Shaping a minibinder for dTDP-4-dehydrorhamnose 3,5-epimerase

The starting design is a 71-residue minibinder with three helices, and the prediction cannot say with confidence where it sits on its target, a dTDP-4-dehydrorhamnose 3,5-epimerase from Alphaproteobacteria. All structures and binding effects here are computed, and none has been measured.

The target's sequence is: MIFEALEIDGAYKITPNKLGDSRGAFARVFCMEEFQQYNLEVRWVQMNTSINATKGTIRGLHYQRPPYAETKLVRCVRGKVFDVFVDLRKDSPSYGAVCTVELDSAALEMVYIPKGCAHGFQTLTDDVEMHYCHSAFYKPDHEAGVNIKDPKLAIKWPLPFSVLSDKDQNHPIFETTEPITL

The starting binder's sequence is: MDEEEFEDGRKIRIEVRELLDEGKIDEAKKKMKEFAKEFKEKYGKEYDAEKMWKIFIAQYERAKERLLRKR

The two are predicted to dock like this:
Amino acid sequence: MIFEALEIDGAYKITPNKLGDSRGAFARVFCMEEFQQYNLEVRWVQMNTSINATKGTIRGLHYQRPPYAETKLVRCVRGKVFDVFVDLRKDSPSYGAVCTVELDSAALEMVYIPKGCAHGFQTLTDDVEMHYCHSAFYKPDHEAGVNIKDPKLAIKWPLPFSVLSDKDQNHPIFETTEPITL
Amino acid sequence: MDEEEFEDGRKIRIEVRELLDEGKIDEAKKKMKEFAKEFKEKYGKEYDAEKMWKIFIAQYERAKERLLRKR
């Protein structure tokens, strides 16, 4: 696997090595030993999928507050997304940094997002499927978000918003979001 | 054991960042090299301090430059 360090401390774009022949391709999408070489989380307690029918669909920016902060390994398994995450960690050298990464399912591209980041995406195609590995259990009482239209984060969403929940429209702005201490 | 390995690596990056914020670059680099030795003694596993330092310092410098542009 190829690990490309991103602007946010401990975050990586990960591209599997596809092995192709006349039947198609085979690729390793997780390797504990390779992740250990980068000091990455290897303990996944939940895995989720999301199905997104409409191009331009927005989800996020989501996180869980301590003690239920979570590391995510996120892969586009069908379609293409514009993936976004923001460093909320108080003591991070990249606090307040915004990472944007395009994830193409054809290349099996994925992103490793450290705990203490808010995460979201916009679908760039119809019929997007996203796969998530989580280092913490879902805790609705600790669920939080950051506004996708935050003026200081200034995220350049590539498409008009087609589907967006009321909850995701009304998250607090970054300036009023309490920094995460882990 | 696996959780402790991960947490030790996370904590060292916080300590190294604190040294960098104080302008103690040589101490920060030495701290990461010392961690790699301690990690091998404690877990019997390699921690590539040179690779991790290059990644960390590049990320730290980009984050600092971004903050200066917002002033």
């Amino acid at each position: 696997m190829i690990f490309e360090a991103l602007e946010i401390d401990g975050a990586y774009k990960i591209t599997p090595n596809k092995l192709g022949d006349s039947r198609g391709a085979f690729a390793r999408v997780f390797c504990m030993e390779e992740f250990q070489q980068y000091n990455l989380e290897v303990r996944w307690v939940q895995m989720n999928t999301s199905i997104n029918a409409t191009k331009g669909t927005i989800r996020g920016l989501h996180y869980q507050r301590p003690p239920y902060a979570e590391t995510k390994l996120v892969r586009c398994v069908r379609g293409k997304v514009f993936d976004v995450f923001v460093d909320l960690r108080k003591d991070s050298p990249s606090y307040g940094a915004v990472c944007t990464v395009e994830l193409d399912s054809a290349a099996l591209e994925m992103v490793y997002i450290p705990k203490g980041c808010a995460h979201g995406f916009q679908t760039l195609t119809d019929d997007v499927e996203m796969h998530y590995c989580h280092s913490a259990f879902y805790k609705p009482d600790h669920e939080a978000g950051v506004n996708i239209k935050d003026p200081k984060l200034a995220i350049k969403w590539p498409l008009p918003f087609s589907v967006l929940s009321d909850k995701d429209q009304n998250h607090p702005i970054f300036e009023t979001t309490e920094p995460i201490t882990l | 054991m696996d959780e402790e390995e991960f947490e030790d690596g996370r904590k060292i990056r916080i300590e190294v960042r604190e040294l960098l914020d104080e302008g103690k670059i040589d101490e920060a680099k030495k701290k990461m090299k010392e961690f790699a030795k301690e990690f091998k003694e404690k877990y019997g596993k390699e921690y590539d301090a040179e690779k991790m330092w290059k990644i960390f310092i590049a990320q730290y410098e980009r984050a600092k430059e971004r903050l200066l542009r917002k002033r």

Each trial alters the working design, meaning the best one so far, and is compared with it. Changes always refer to binder residues.

What is the expected effect on affinity of Y47M+K51L? A decrease. These changes replace an aromatic ring in the loop before helix 3 with a flexible methionine, and a positive charge in that helix with a nonpolar leucine. Neither version has a reliable placement on the target, so contacts cannot explain the result.

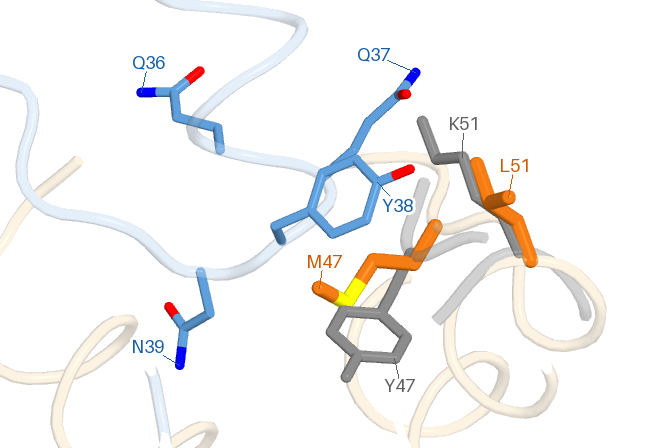
Y47M+K51L near target Q36, Q37, Y38 and N39, with old side chains in gray, new ones in orange and target residues in blue. Only one of the repeated predictions is pictured each time, with dashes for its possible hydrogen bonds; the discussion ignores those that don't recur across predictions.

How should R10M+Y60F+A63S rank against the working design in predicted binding? Below it. Helix 1 loses a positive charge, while helix 3 loses a hydroxyl at position 60 and gains one at 63. The binder's location remains uncertain, and the three effects cannot be separated.

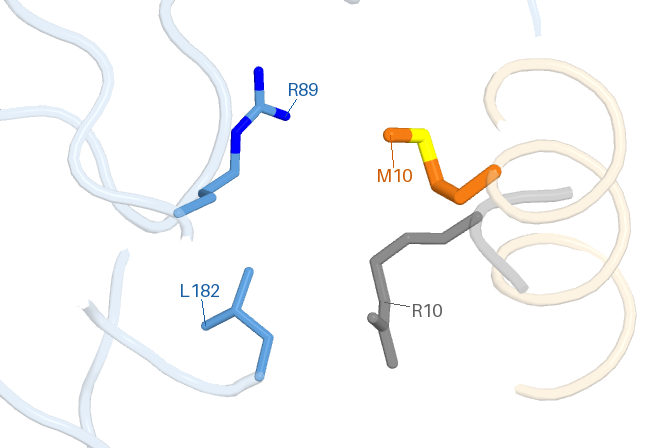
R10M with target R89 and L182.

Would the G9Q variant be expected to outcompete the working design for the target? No, plausibly it would lose. Glutamine generally suits a helix better than glycine, but that brings no predicted benefit at this spot in helix 1. There are no dependable contacts to show why.

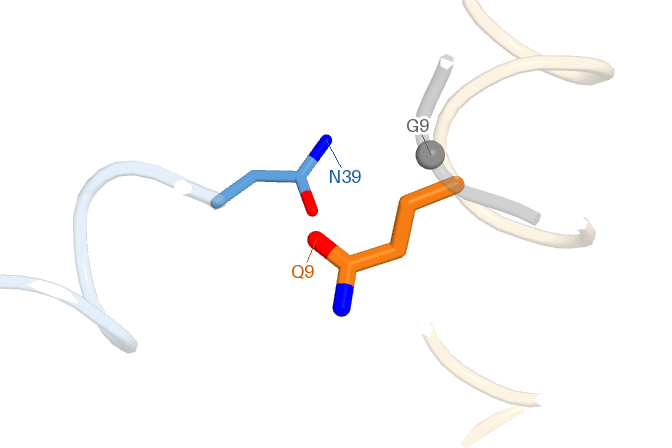
G9Q with target N39.

Is modelled binding better after F6Y+R17Y+K51R, or not? It is worse. Helix 1 receives two tyrosines, one at the cost of a positive charge, and helix 3 swaps one basic residue for another. The binder still finds no clear seat, and the result speaks only for the combination.

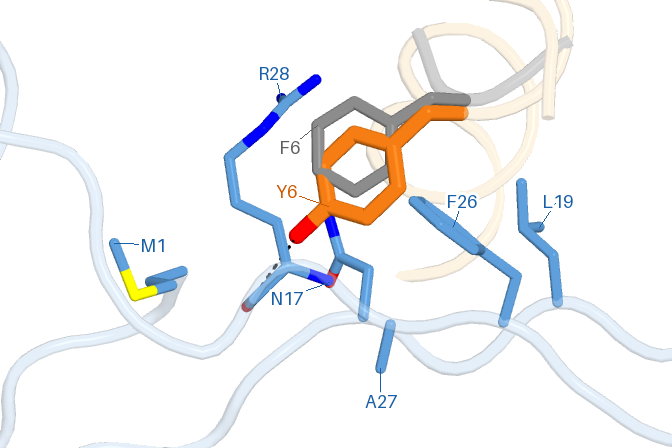
F6Y with target M1, N17, L19, F26, A27 and R28.

Up, down or flat: where does F39T send predicted binding? Down. A large aromatic residue in helix 2 becomes a small, branched, polar one. That could weaken the binder's own packing, though with no trustworthy complex this is a guess. The starting sequence is still the working design.

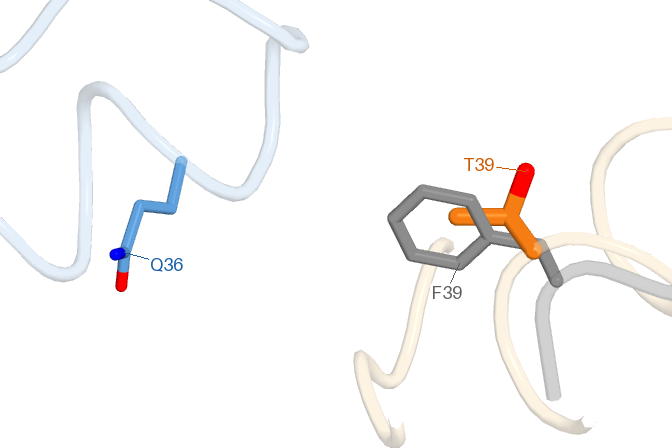
F39T with target Q36.

Is F6Y alone a predicted improvement over the working design? Yes, a large one. The binder now takes up a well-defined position, with Y6 in helix 1 resting against L40 and E41 in a target loop.

The only addition is a hydroxyl on the ring. Tyrosine plausibly suits a patch where a nonpolar residue adjoins a charged one, since it offers both a flat face and a polar tip, although no hydrogen bond from that tip is identified. The same change was part of the losing F6Y+R17Y+K51R, so one or both of its companions apparently cancelled the benefit. F6Y is carried forward.

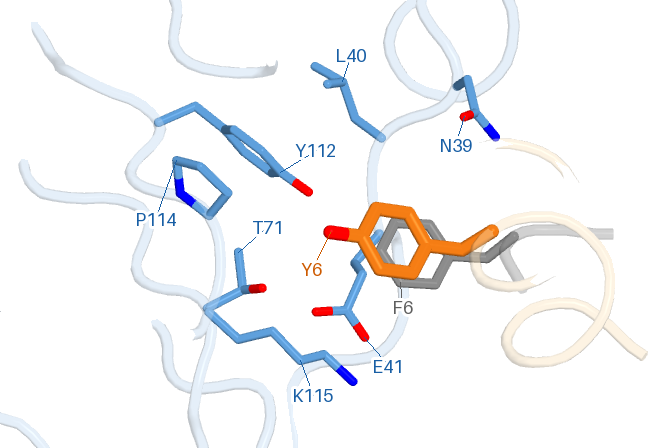
F6Y among target N39, L40, E41, Y112 and K115.

What does R62K do to expected affinity? Nothing to speak of. In helix 3, the old arginine and the new lysine both lie against target E7. Each is long and positively charged, which probably lets either serve beside this acidic residue. The working design keeps R62.

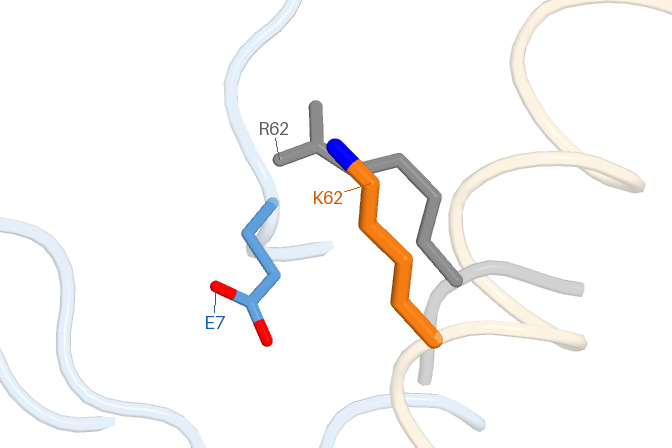
R62K beside target E7.

Where should Y6K+R66Q rank in predicted binding? Far below the working design. Beforehand, binder Y6 leans on target L40 and E41, while R66 in helix 3 forms a salt bridge with target E7 and touches target A97. Afterward, the binder cannot be placed reliably. Lysine lacks the ring and glutamine lacks the charge, so either loss, or both, could be responsible.

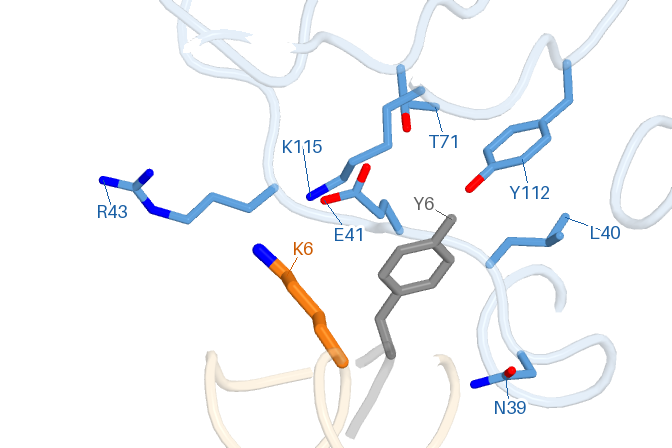
Y6K with target N39, L40, E41, R43 and K115.

Would E7D+A63V outcompete the working design in the prediction? No, plausibly it would lose by a wide margin. The binder's own E7, in helix 1, has a salt bridge to target K115, and its A63 touches target S94. With the changes, the defined binding position disappears. Aspartate keeps the charge but may be too short for the bridge, and valine branches close to the backbone, which helices tend to disfavor. This trial cannot tell those explanations apart.

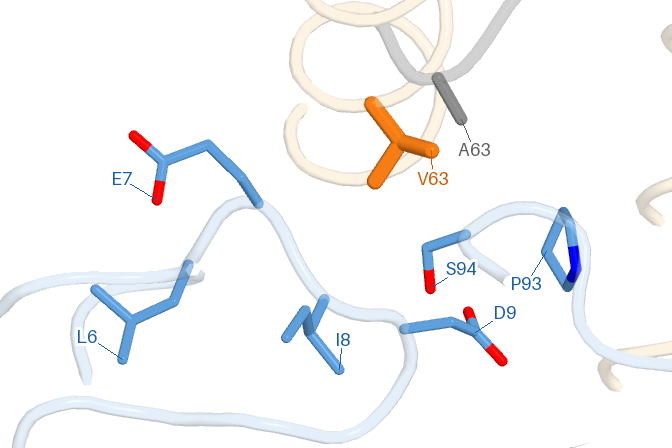
A63V with target E7, D9, P93 and S94.

Is computed binding better after D48K, or not? It is much worse. Binder D48, in the loop before helix 3, has no persistent contact with the target, yet reversing its charge leaves the complex uncertain. The contacts do not explain this. An aspartate near the start of a helix can stabilize it, so an effect within the binder is one possibility.

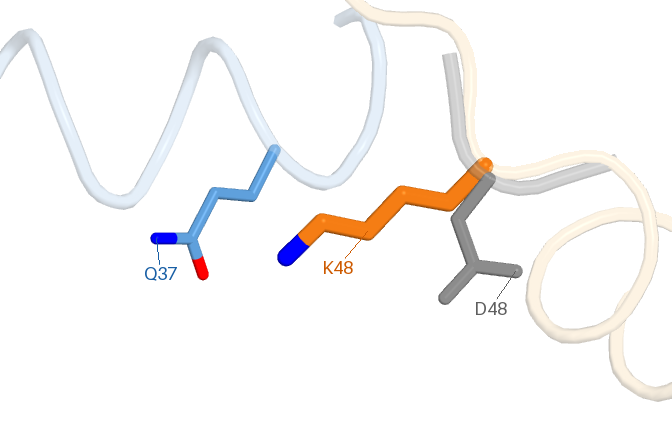
D48K near target Q37.

Does predicted binding go up, go down or stay flat with D2Y+Y6L+K51N? Down, steeply. All three positions touch the target in the working design. Binder D2 hydrogen-bonds to target Q36 and lies against V42, binder Y6 meets target L40 and E41, and binder K51 hydrogen-bonds to the backbone of target Q37. The variant has no settled placement. A bulky ring at 2, a missing ring at 6 and a shorter reach at 51 could each loosen the hold on this stretch of the target.

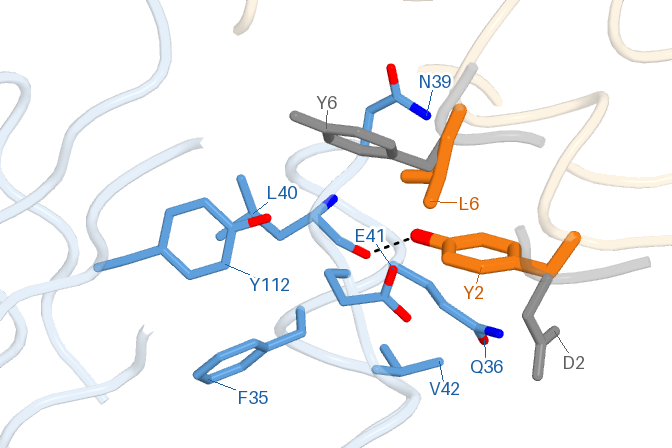
D2Y+Y6L with target Q36, N39, L40, E41 and V42.

Is A58Q an improvement in modelled binding? No, it is on par. Neither alanine nor glutamine at this helix 3 position keeps up a contact with the target, which may be why the larger side chain is tolerated. A salt bridge appears elsewhere, between binder E3 and target R43, without a net benefit. The working design still carries only F6Y.

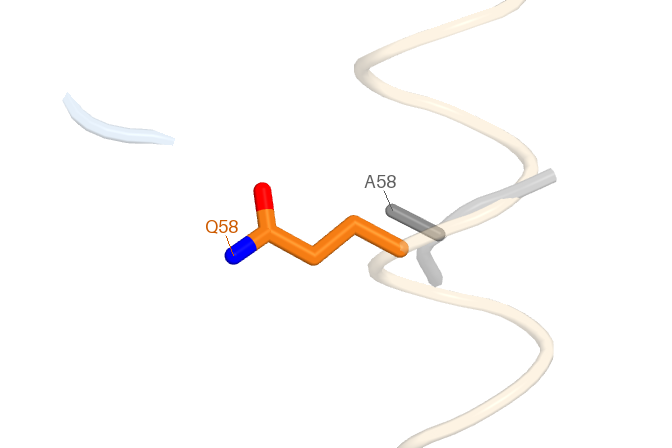
A58Q, with no target residue near enough to be drawn.

What shift in affinity is expected from D48K+A63I? An increase. Where binder D48 had no lasting contact, K48 lies against target Q37, and their backbones share a hydrogen bond. Where binder A63 reached only target S94, I63 also reaches E7, D9 and P93. The whole binder shifts as well. Its M1 now touches target E41 and hydrogen-bonds to it through the binder backbone, and its Y6 meets target L182. In exchange, binder D2 lets go of target Q36 and V42, and binder E5 loses a backbone hydrogen bond to target N39.

Since D48K alone was strongly unfavorable, A63I appears to make the difference, perhaps by filling space between two target loops and seating the binder so that K48 fits. Isoleucine is not tested alone, so the gain may need both. The earlier loss with valine at 63 came alongside E7D and does not show that bulk there is harmful. D48K+A63I joins the working design.

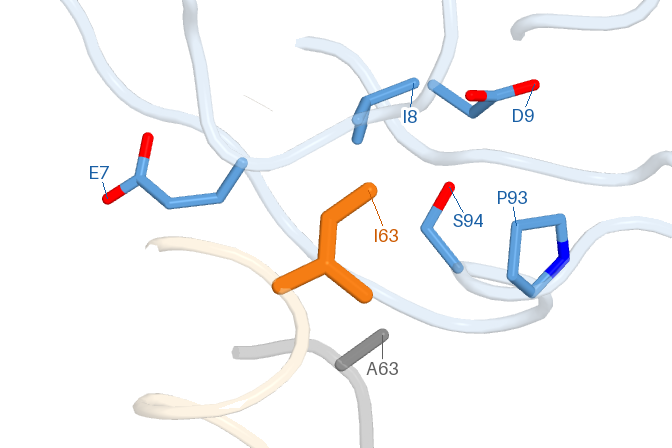
A63I with target E7, I8, D9, P93 and S94.

How should R62L rank against this working design in computed binding? Far below it. Binder R62 lies along target E7, forms a salt bridge with it and hydrogen-bonds to the backbone of target A5. Leucine can make neither polar interaction, and the binder's placement becomes unreliable. Given that lysine was tolerated earlier, the position seems to need a long, positive side chain.

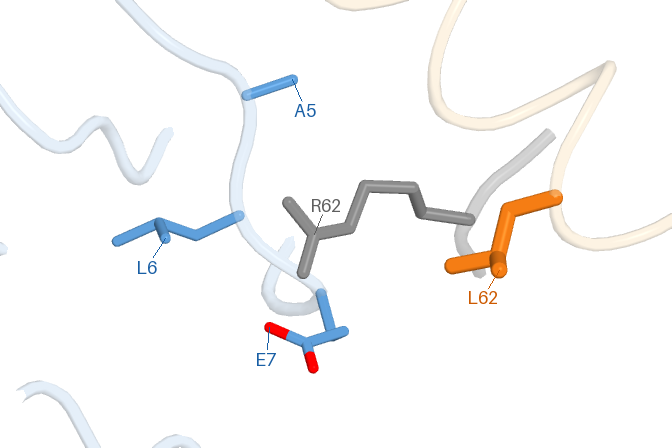
R62L with target A5, L6 and E7.

Would E41K+Y47M+R62K be predicted to outcompete the working design? Yes, plausibly it would, and by a lot. Binder position 41, in helix 2, has no regular target contact with either charge. Binder M47 rests on target N39, as the tyrosine did. Binder K62 gives up the arginine's salt bridge and hydrogen bond but lies along target A5, L6 and E7. Elsewhere, binder Y6 gains contact with target K115, and binder I63 loses contact with target E7.

These small rearrangements do not readily explain so large a gain. E41K makes the binder more positive, which may suit a site with several acidic residues, but no single change can take the credit. On earlier working designs, R62K was neutral and Y47M belonged to a losing pair. All three are carried forward.

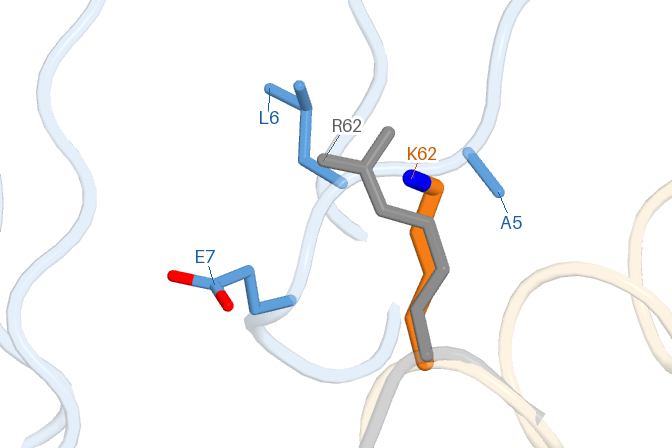
R62K with target A5, L6 and E7.

Is predicted binding better after R13Q+Q59L, or not? It is far worse. Binder R13, in helix 1, forms a salt bridge with target D9 and a hydrogen bond with target Y12. Binder Q59, in helix 3, fits against target A5 and D9 and hydrogen-bonds to the target backbone at L6, I8, G10 and A11. After the changes, no convincing arrangement remains. Glutamine at 13 lacks the charge, and leucine at 59 has no amide to satisfy the loop's backbone. Either loss could plausibly account for the drop, and neither change is kept.

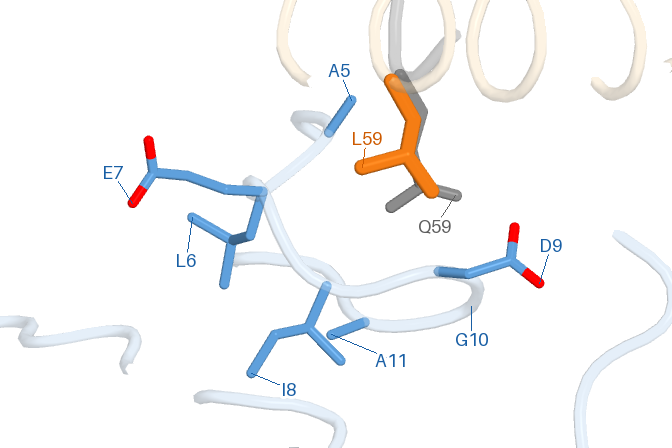
Q59L with the target stretch from A5 to A11.

The best design overall carries F6Y+E41K+Y47M+D48K+R62K+A63I. It is predicted to bind far better than the start, and its interface is modelled with confidence.

Its sequence is: MDEEEYEDGRKIRIEVRELLDEGKIDEAKKKMKEFAKEFKKKYGKEMKAEKMWKIFIAQYEKIKERLLRKR

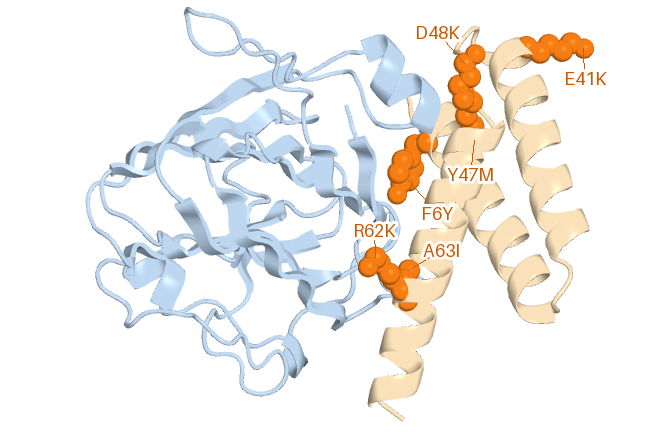
The whole final complex, with the target in pale blue, the binder in pale orange and side chains that differ from the start as orange spheres.

The predictions favor a binder that holds the target's A5 to Y12 stretch with polar side chains: a glutamine at 59 to bond with the backbone, an arginine at 13 for target D9 and Y12, and a lysine or arginine at 62 beside target E7. In the final complex, binder R69 supplies the salt bridge to that glutamate, while binder R66 touches target A97.

Around this center they favor close packing. Tyrosine at 6 has the clearest support of any single change, and ends up against target K115 and L182. Isoleucine at 63, introduced with K48, meets target D9, P93 and S94. Binder M52 and I55 offer nonpolar surface to target Y38, with I55 also reaching target F3 and Y12, though neither position is varied. Binder K45, M47, K48 and K51 line the target's Q36 to N39 stretch with long, flexible side chains.

The predictions disfavor phenylalanine at 6, leucine at 62, and lysine at 48 while 63 is still alanine. They also go against combinations that remove the ring at 6, shorten the binder's acid at 7, or strip the charge at 13 and the amide at 59, although the blame within those combinations is unresolved. Because one change can fare differently in different company, each is best judged in the design that will carry it.